# A minibinder for a Luteimonas fimbrial protein

The target is an isopeptide-forming domain-containing fimbrial protein from Luteimonas.

Target sequence: ADATGSVGNVVVASNPAGGNDPEPVCTSCETEHPVVATSITVAKTSNPATGSEVSPGDTLTYTLTATVANSATTEVLTLSDTLGTGLTFGSVTDAGAFACTGALTCTLPAGTLPGVYTLTYTATVNADATGSVGNVVVASNPAGGNDPEPVCT

Starting binder: SPLTPRQQNEIWLEALRQALEQMRASGDPRYEPFIRMLEEALEAGEGAAEKFAEILIAMLEEGLMSGPPAQEFLRYIREVNERIRRAQ

The two are predicted to dock like this:
């Protein structure tokens, strides 16, 4: 269930109707617990930095950083990276806590605890590359699930 | 029992203090902007994991991750992730 705001319980103390006893006094009959929603953000960085000039044969190193805050995830988080024209995938050099399959699809499992998770991979500038090269990450989780949509920054 | 968000934040704040001390000790002026970010994160006292990530991303954008202070910073992040996982 998607819980926002707070949750709480109230115990009501009462007497049978028509009795002569005083109404009960409840001194600790309620609890309240703030509900803190999961936060998921994703950022992508490159080395050399975005905007830097590169030459054919150069290696680009990309780092994806996912930050889970407040509460654990309840759904799988998927990062799907698409290399632009002029790049050839190298390897995932440090997957961290991600499980990576195929061409740059990497996941954090449902139940991922709050924390900061990184993943690093390389690509090479093709010999015939022209203009500029780049790539785009898409972060997603199941539609209609209990986690917020990831925010790319 | 699981750690509360407040308890988790305290673990991250402890790591921020350690990262600040290490980065100051490096004496490397390239890290001065990140020292200021660490100081600000500690003063805020909340959202410490998010602040750690923000500082990491800023260092990555500047191409500074190969130096010893940045490598220690990444090690602190991974250690805190593990401490929180073990405490669950």
């Amino acid at each position: 269930a998607d819980a926002t705001g707070s949750v709480g319980n109230v115990v009501v103390a009462s007497n049978p109707a028509g009795g002569n006893d005083p109404e009960p006094v409840c001194t600790s009959c309620e609890t309240e617990h703030p509900v803190v929603a999961t936060s998921i953000t994703v950022a992508k960085t490159s080395n050399p930095a975005t905007g830097s000039e590169v030459s054919p044969g150069d290696t680009l190193t990309y780092t994806l950083t996912a930050t889970v805050a407040n509460s654990a995830t309840t759904e799988v988080l998927t990062l799907s990276d698409t290399l632009g024209t002029g790049l050839t995938f190298g390897s995932v050099t440090d997957a961290g806590a991600f499980a990576c399959t195929g061409a740059l699809t990497c996941t954090l499992p449902a139940g991922t605890l709050p924390g900061v998770y990184t993943l690093t991979y390389t690509a090479t500038v093709n010999a015939d590359a022209t203009g500029s090269v780049g790539n785009v990450v898409v972060a997603s989780n199941p539609a209609g699930g209990n986690d917020p949509e990831p925010v790319c920054t | 029992s699981p750690l509360t968000p407040r308890q988790q934040n305290e673990i991250w704040l402890e790591a921020l203090r350690q990262a600040l001390e290490q980065m100051r000790a490096s004496g490397d002026p390239r890290y001065e902007p990140f020292i200021r970010m660490l100081e600000e994160a500690l003063e805020a006292g909340e959202g410490a994991a998010e602040k750690f990530a923000e500082i990491l991303i800023a260092m990555l954008e500047e191409g500074l991750m190969s130096g010893p202070p940045a490598q220690e910073f990444l090690r602190y992040i991974r250690e805190v992730n593990e401490r929180i996982r073990r405490a669950q």

All structures and binding outcomes here come from computer models of the complex and their scoring, not from measurements.

## The target's strand surface and binder helices 3 and 4

Step 1. With the starting binder as the parent sequence, what does P5->L/I57->Y/N81->L/R85->V do?

Result: It ranks far worse, and the model cannot place it reliably. In the parent, I57 rests against target A43 and T65, while N81 hydrogen-bonds to the backbone of target V116. Tyrosine may crowd the first site and leucine's side chain cannot make that bond, but neither mutation is isolated here.

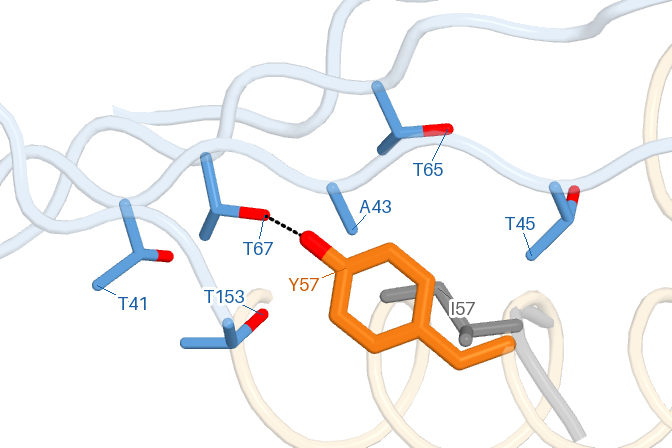
I57->Y near target A43, T45 and T65, with the old side chain gray, the new one orange and target residues blue. In every panel, a dashed line is a polar contact in that particular model; the text goes by what most predictions agree on, which may be fewer bonds.

Step 2. How does N81->E fare alone?

Result: The calculation strongly disfavors it and finds no dependable binding mode. Besides bonding to target V116, N81 lies against target G115 and Y117. Glutamate is longer, charged and lacks the amide's hydrogen-bond donor, so it probably suits this close approach to the backbone poorly.

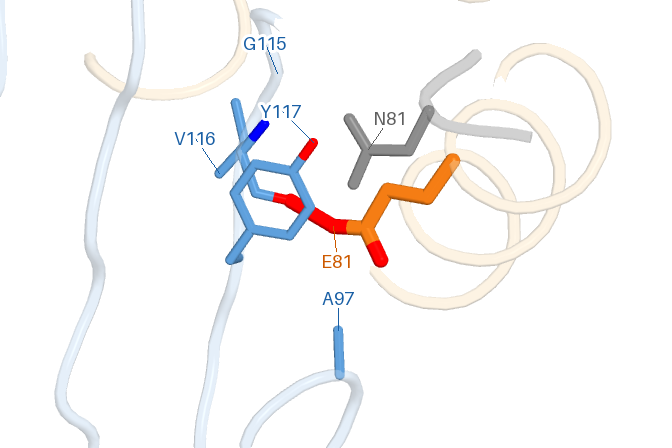
N81->E beside target G115, V116 and Y117.

Step 3. What about A53->M/I57->M/R78->F/R85->L?

Result: Binding is predicted to diminish sharply, with the binder's placement uncertain. R78 in the parent forms a salt bridge with target D94 and a hydrogen bond to target T118. Phenylalanine can supply neither, though the other mutations may share the blame.

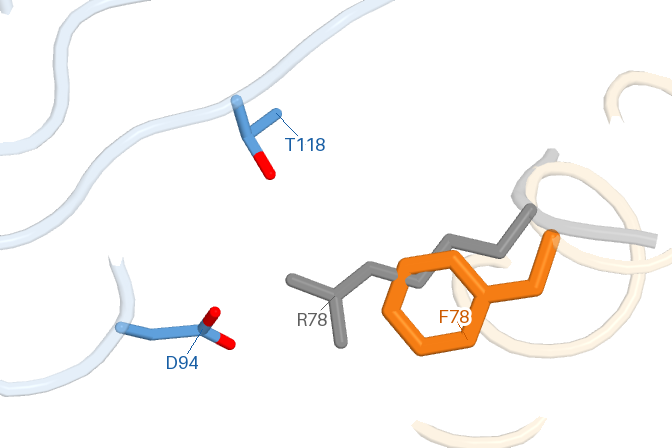
R78->F, overlaid on the parent's pose, with target D94 and T118.

Step 4. What follows from Q8->M/A53->R/L56->R/L60->R?

Result: This variant is far inferior by the score and has no trustworthy pose. The parent's A53 meets target V116, L60 covers target T45 and T63, and L56 grazes the surface nearby. Three long, charged arginines plausibly fit badly against this uncharged patch.

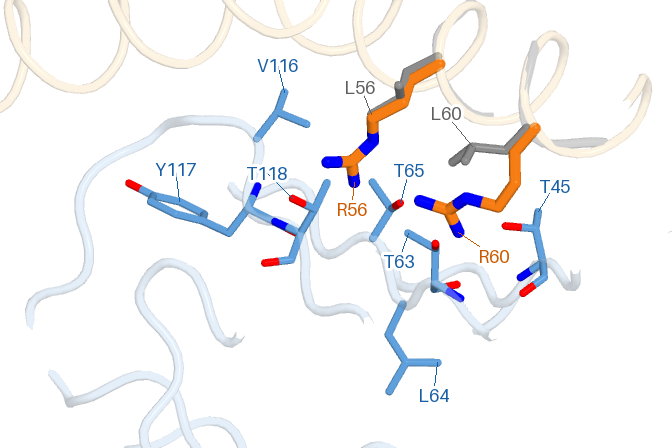
L60->R and L56->R, overlaid on the parent's pose, near target T45, T63, T65 and V116.

Step 5. How does A53->Y compare with the parent sequence?

Result: It ranks much worse, without a convincing docked arrangement. Alanine's methyl group already reaches target V116, which suggests there is too little room for an aromatic ring.

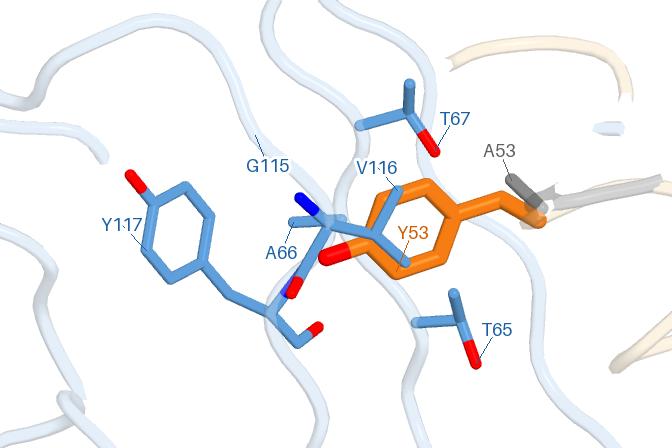
A53->Y, overlaid on the parent's pose, near target T65, T67 and V116.

Step 6. What is the effect of I57->E/L60->A/P68->E/N81->Q?

Result: The set is heavily disfavored by the calculation, and its geometry is unresolved. P68 has no consistent target contact, so the likelier causes are a charge facing target A43 and T65, less coverage of target T45 and T63, or a longer amide at target V116.

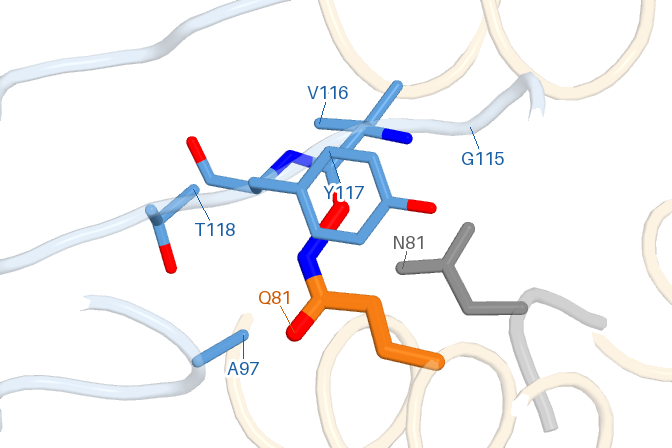
N81->Q beside target G115, V116 and Y117.

Step 7. What happens with N81->V?

Result: It ranks worse, though by less than glutamate, and again cannot be placed confidently. Valine's side chain cannot hydrogen-bond to the backbone of target V116. With both a charged and a nonpolar replacement losing ground, asparagine's amide appears to matter.

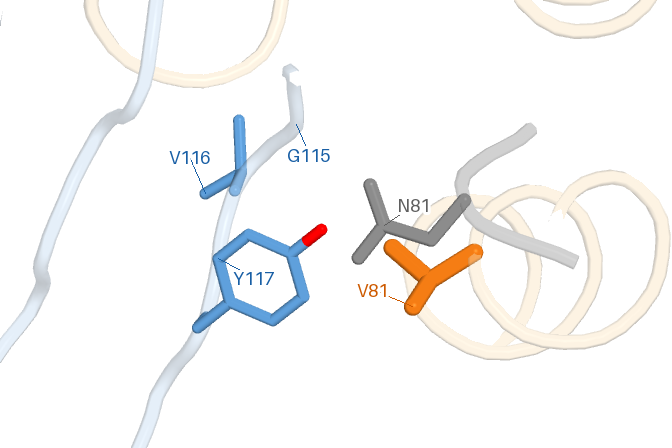
N81->V with target G115, V116 and Y117.

## Binder helix 1 and the patches around target T65 and T118

Step 8. What does P5->Q do?

Result: It ranks about level with the parent sequence and is not kept. Proline only brushes target N70, whereas glutamine hydrogen-bonds to that residue's backbone. Such a bond may gain little over bonding to water.

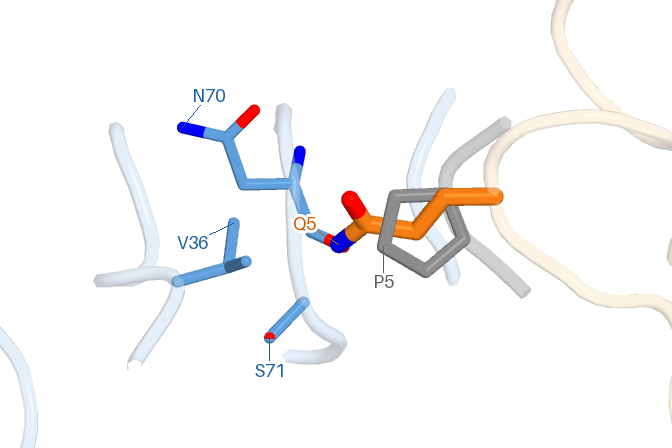
P5->Q near target V36, N70 and S71.

Step 9. How does I57->L fare?

Result: It is predicted to diminish binding greatly, leaving no reliable pose. Leucine matches isoleucine in size and hydrophobicity but branches one carbon farther out. The fit against target A43 and T65 therefore seems to depend on shape.

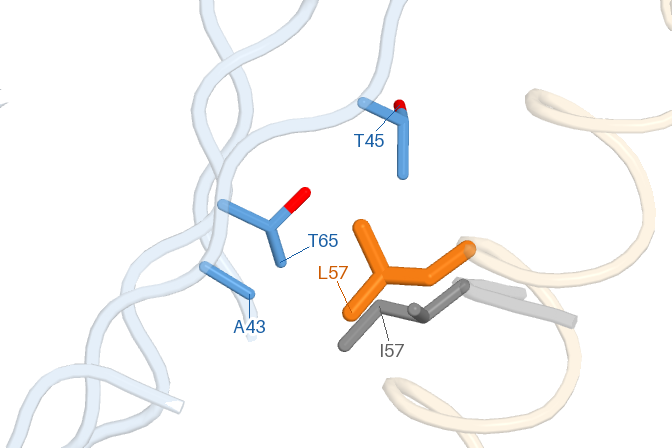
I57->L facing target A43, T45 and T65.

Step 10. What comes of L74->S/R78->Q/I84->V/R85->N?

Result: The variant is inferior by the score, and its placement is doubtful. Glutamine cannot keep R78's salt bridge with target D94. The other mutations shorten side chains near target T118 (binder L74) and target L113 (binder I84 and R85), so the cost may be shared.

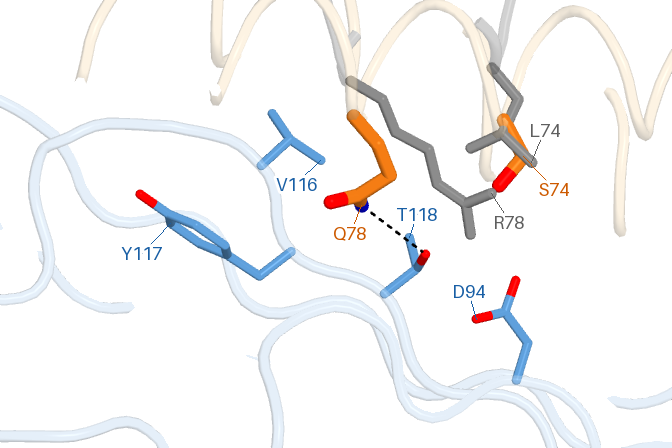
R78->Q and L74->S near target D94 and T118.

Step 11. What about I57->H?

Result: The calculation strongly disfavors it and settles on no credible complex. A flat, polar ring probably cannot reproduce isoleucine's fit against the methyl-bearing target A43 and T65.

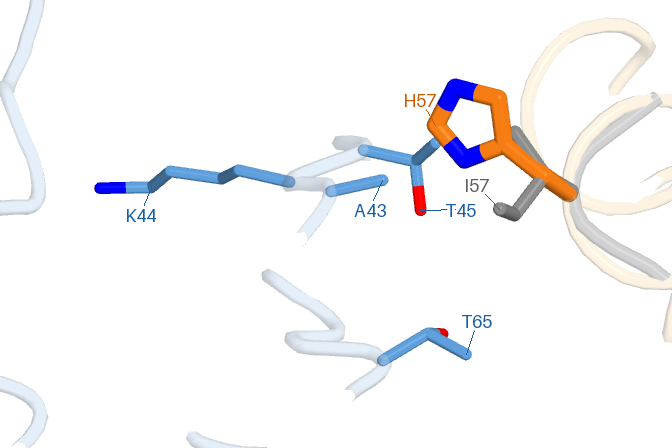
I57->H, overlaid on the parent's pose, with target A43, T45 and T65.

Step 12. Where does Q8->Y/I57->Q/P68->E/Y76->V stand?

Result: It ranks worse. Y8 keeps the contact with target P114, binder I84 gains one with target L113, and binder positions 68 and 76 still make no lasting contact. Q57 touches target A43 but loses target T65, a plausible cause that these combined mutations cannot establish.

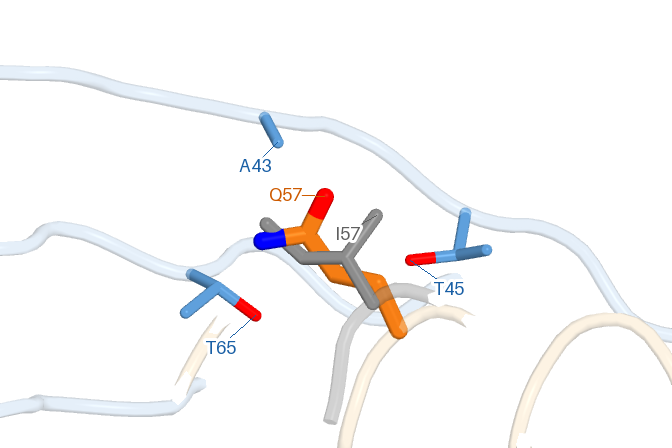
I57->Q beside target A43, T45 and T65.

Step 13. What does P5->A/Q8->F/W12->F/I57->E bring?

Result: Predicted binding diminishes steeply, and the new contacts cannot be read with confidence. The parent's W12 lies over target G115 and V116, which a smaller ring may cover less well. Given the single mutations at binder position 57, however, I57->E could also account for the drop.

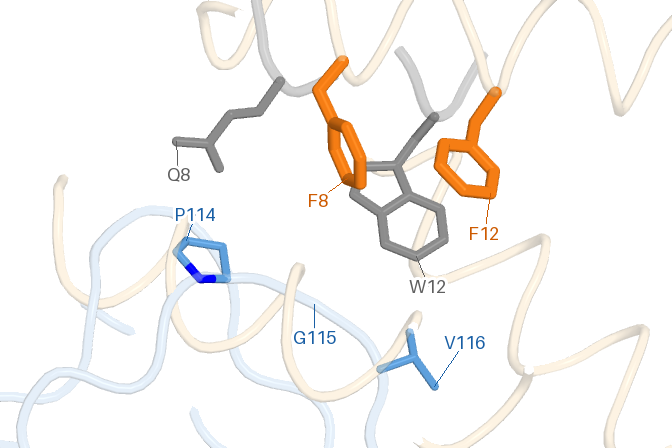
W12->F and Q8->F, overlaid on the parent's pose, near target P114, G115 and V116.

Step 14. How does P5->R/A49->S/E50->Y/I57->L compare?

Result: It is far inferior by the score, with no well-defined pose. In the parent, binder A49 skims target T67 and V116, and E50 skims target T67 and A69. I57->L was very costly alone and may mask whatever the other mutations do.

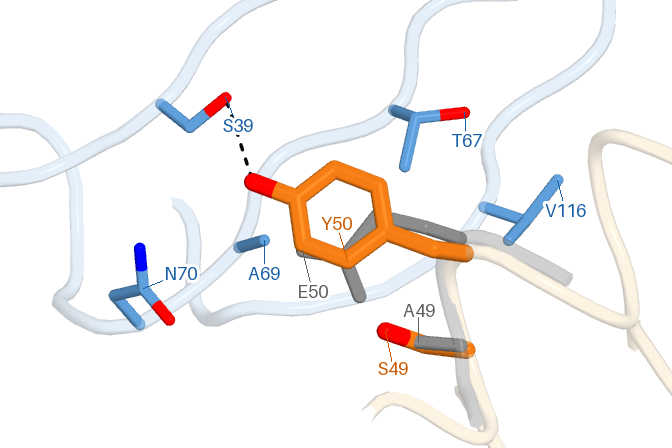
E50->Y and A49->S near target T67, A69 and V116.

Step 15. What does P5->R do alone?

Result: It is predicted to boost binding, and this variant becomes the parent sequence. Where proline hardly reached target N70, arginine lies against target V36 and N70 and hydrogen-bonds to N70. Glutamine made a hydrogen bond without benefit, so the added packing may be the difference. Step 14 thus contained a useful mutation hidden by its companions.

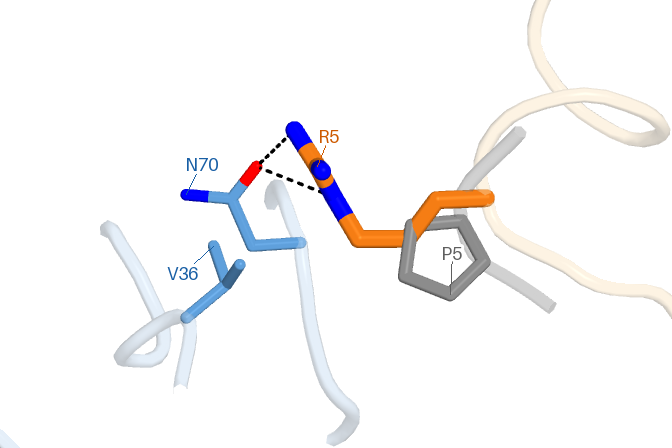
P5->R with target V36 and N70.

## The regions around target T45 and V116

Step 16. With R5 in place, what is the effect of Q7->E/E61->Q/S66->T/I77->A?

Result: The calculation strongly favors it, and all four mutations enter the parent sequence. Their own contacts explain little: position 7 still has no stable contact, Q61 grazes target T45 and A49 as E61 did, T66 just reaches target N47, and A77 still meets target V116.

Elsewhere, binder M65 now settles against target N47 and T61, and binder L74 against target T118, while R5 loses its packing with target N70 but keeps the hydrogen bond. The binder may be seating itself differently, but no single mutation can take the credit.

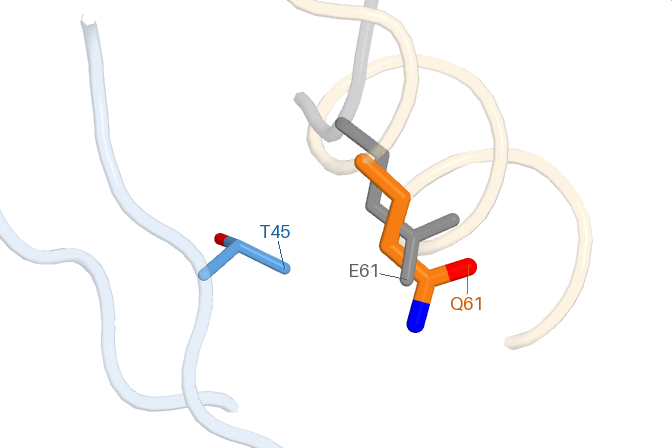
E61->Q near target T45.

Step 17. What happens when F52->V/I57->T/N81->Y/R85->M is added?

Result: The variant ranks far worse, lacks a reliable pose and is not kept. It alters two positions already shown to be sensitive, I57 against target A43 and T65, and N81 at the backbone of target V116. Changing R85's contact with target L113 or F52's light touch on target V116 may also contribute.

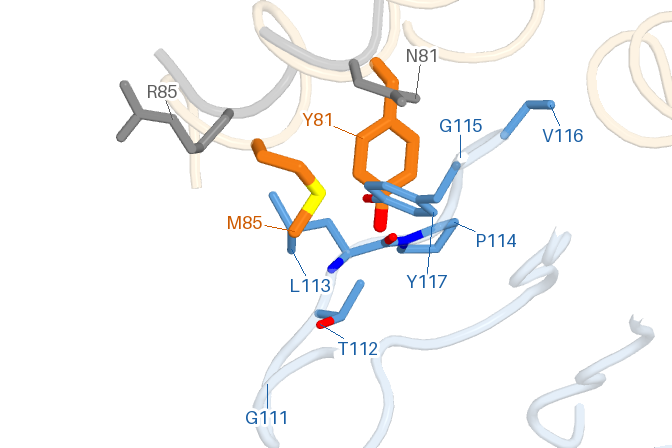
N81->Y and R85->M, overlaid on the parent's pose, near target L113, V116 and Y117.

## The interface as a whole

The best design carries P5->R/Q7->E/E61->Q/S66->T/I77->A, from steps 15 and 16. It ranks far better than the start, and its interface is predicted with confidence.

Final binder: SPLTRREQNEIWLEALRQALEQMRASGDPRYEPFIRMLEEALEAGEGAAEKFAEILIAMLQEGLMTGPPAQEFLRYAREVNERIRRAQ

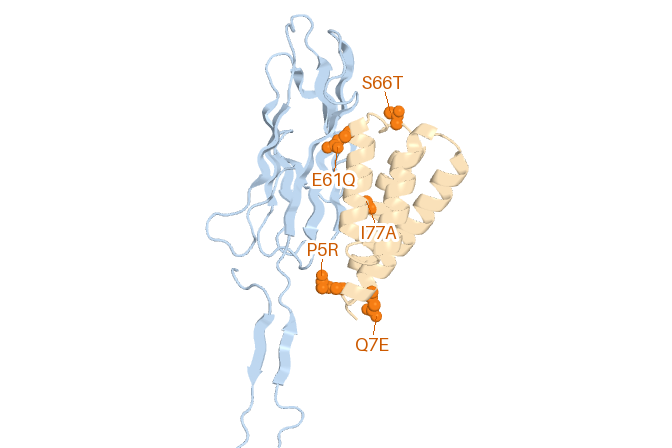
The final complex, with the target pale blue, the binder pale orange and side chains that differ from the start as orange spheres.

What does this target want from a binder?

The predictions favor closely fitting nonpolar side chains against the target's threonine-rich strands, with a few well-placed polar groups. Single mutations give the clearest evidence: isoleucine at binder position 57 against target A43 and T65, a small residue at 53 beside target V116, asparagine at 81 for the V116 backbone, and arginine at 5 reaching target V36 and N70.

Other preferences rest on modelled contacts and combined mutations. Binder R78 pairs with target D94 and T118, W12 covers target G115 and V116, and R85 and Q88 meet target L113. The nonpolar binder residues L60, M65 and L74 extend the packing across the strands, and E7, Q61, T66 and A77 are supported only as a group.

The predictions argue against a bulky ring at binder position 53, against giving up asparagine at 81, and against replacing I57, even with leucine. Less directly, they disfavor removing R78's charge or clustering arginines on the contact face of helix 3.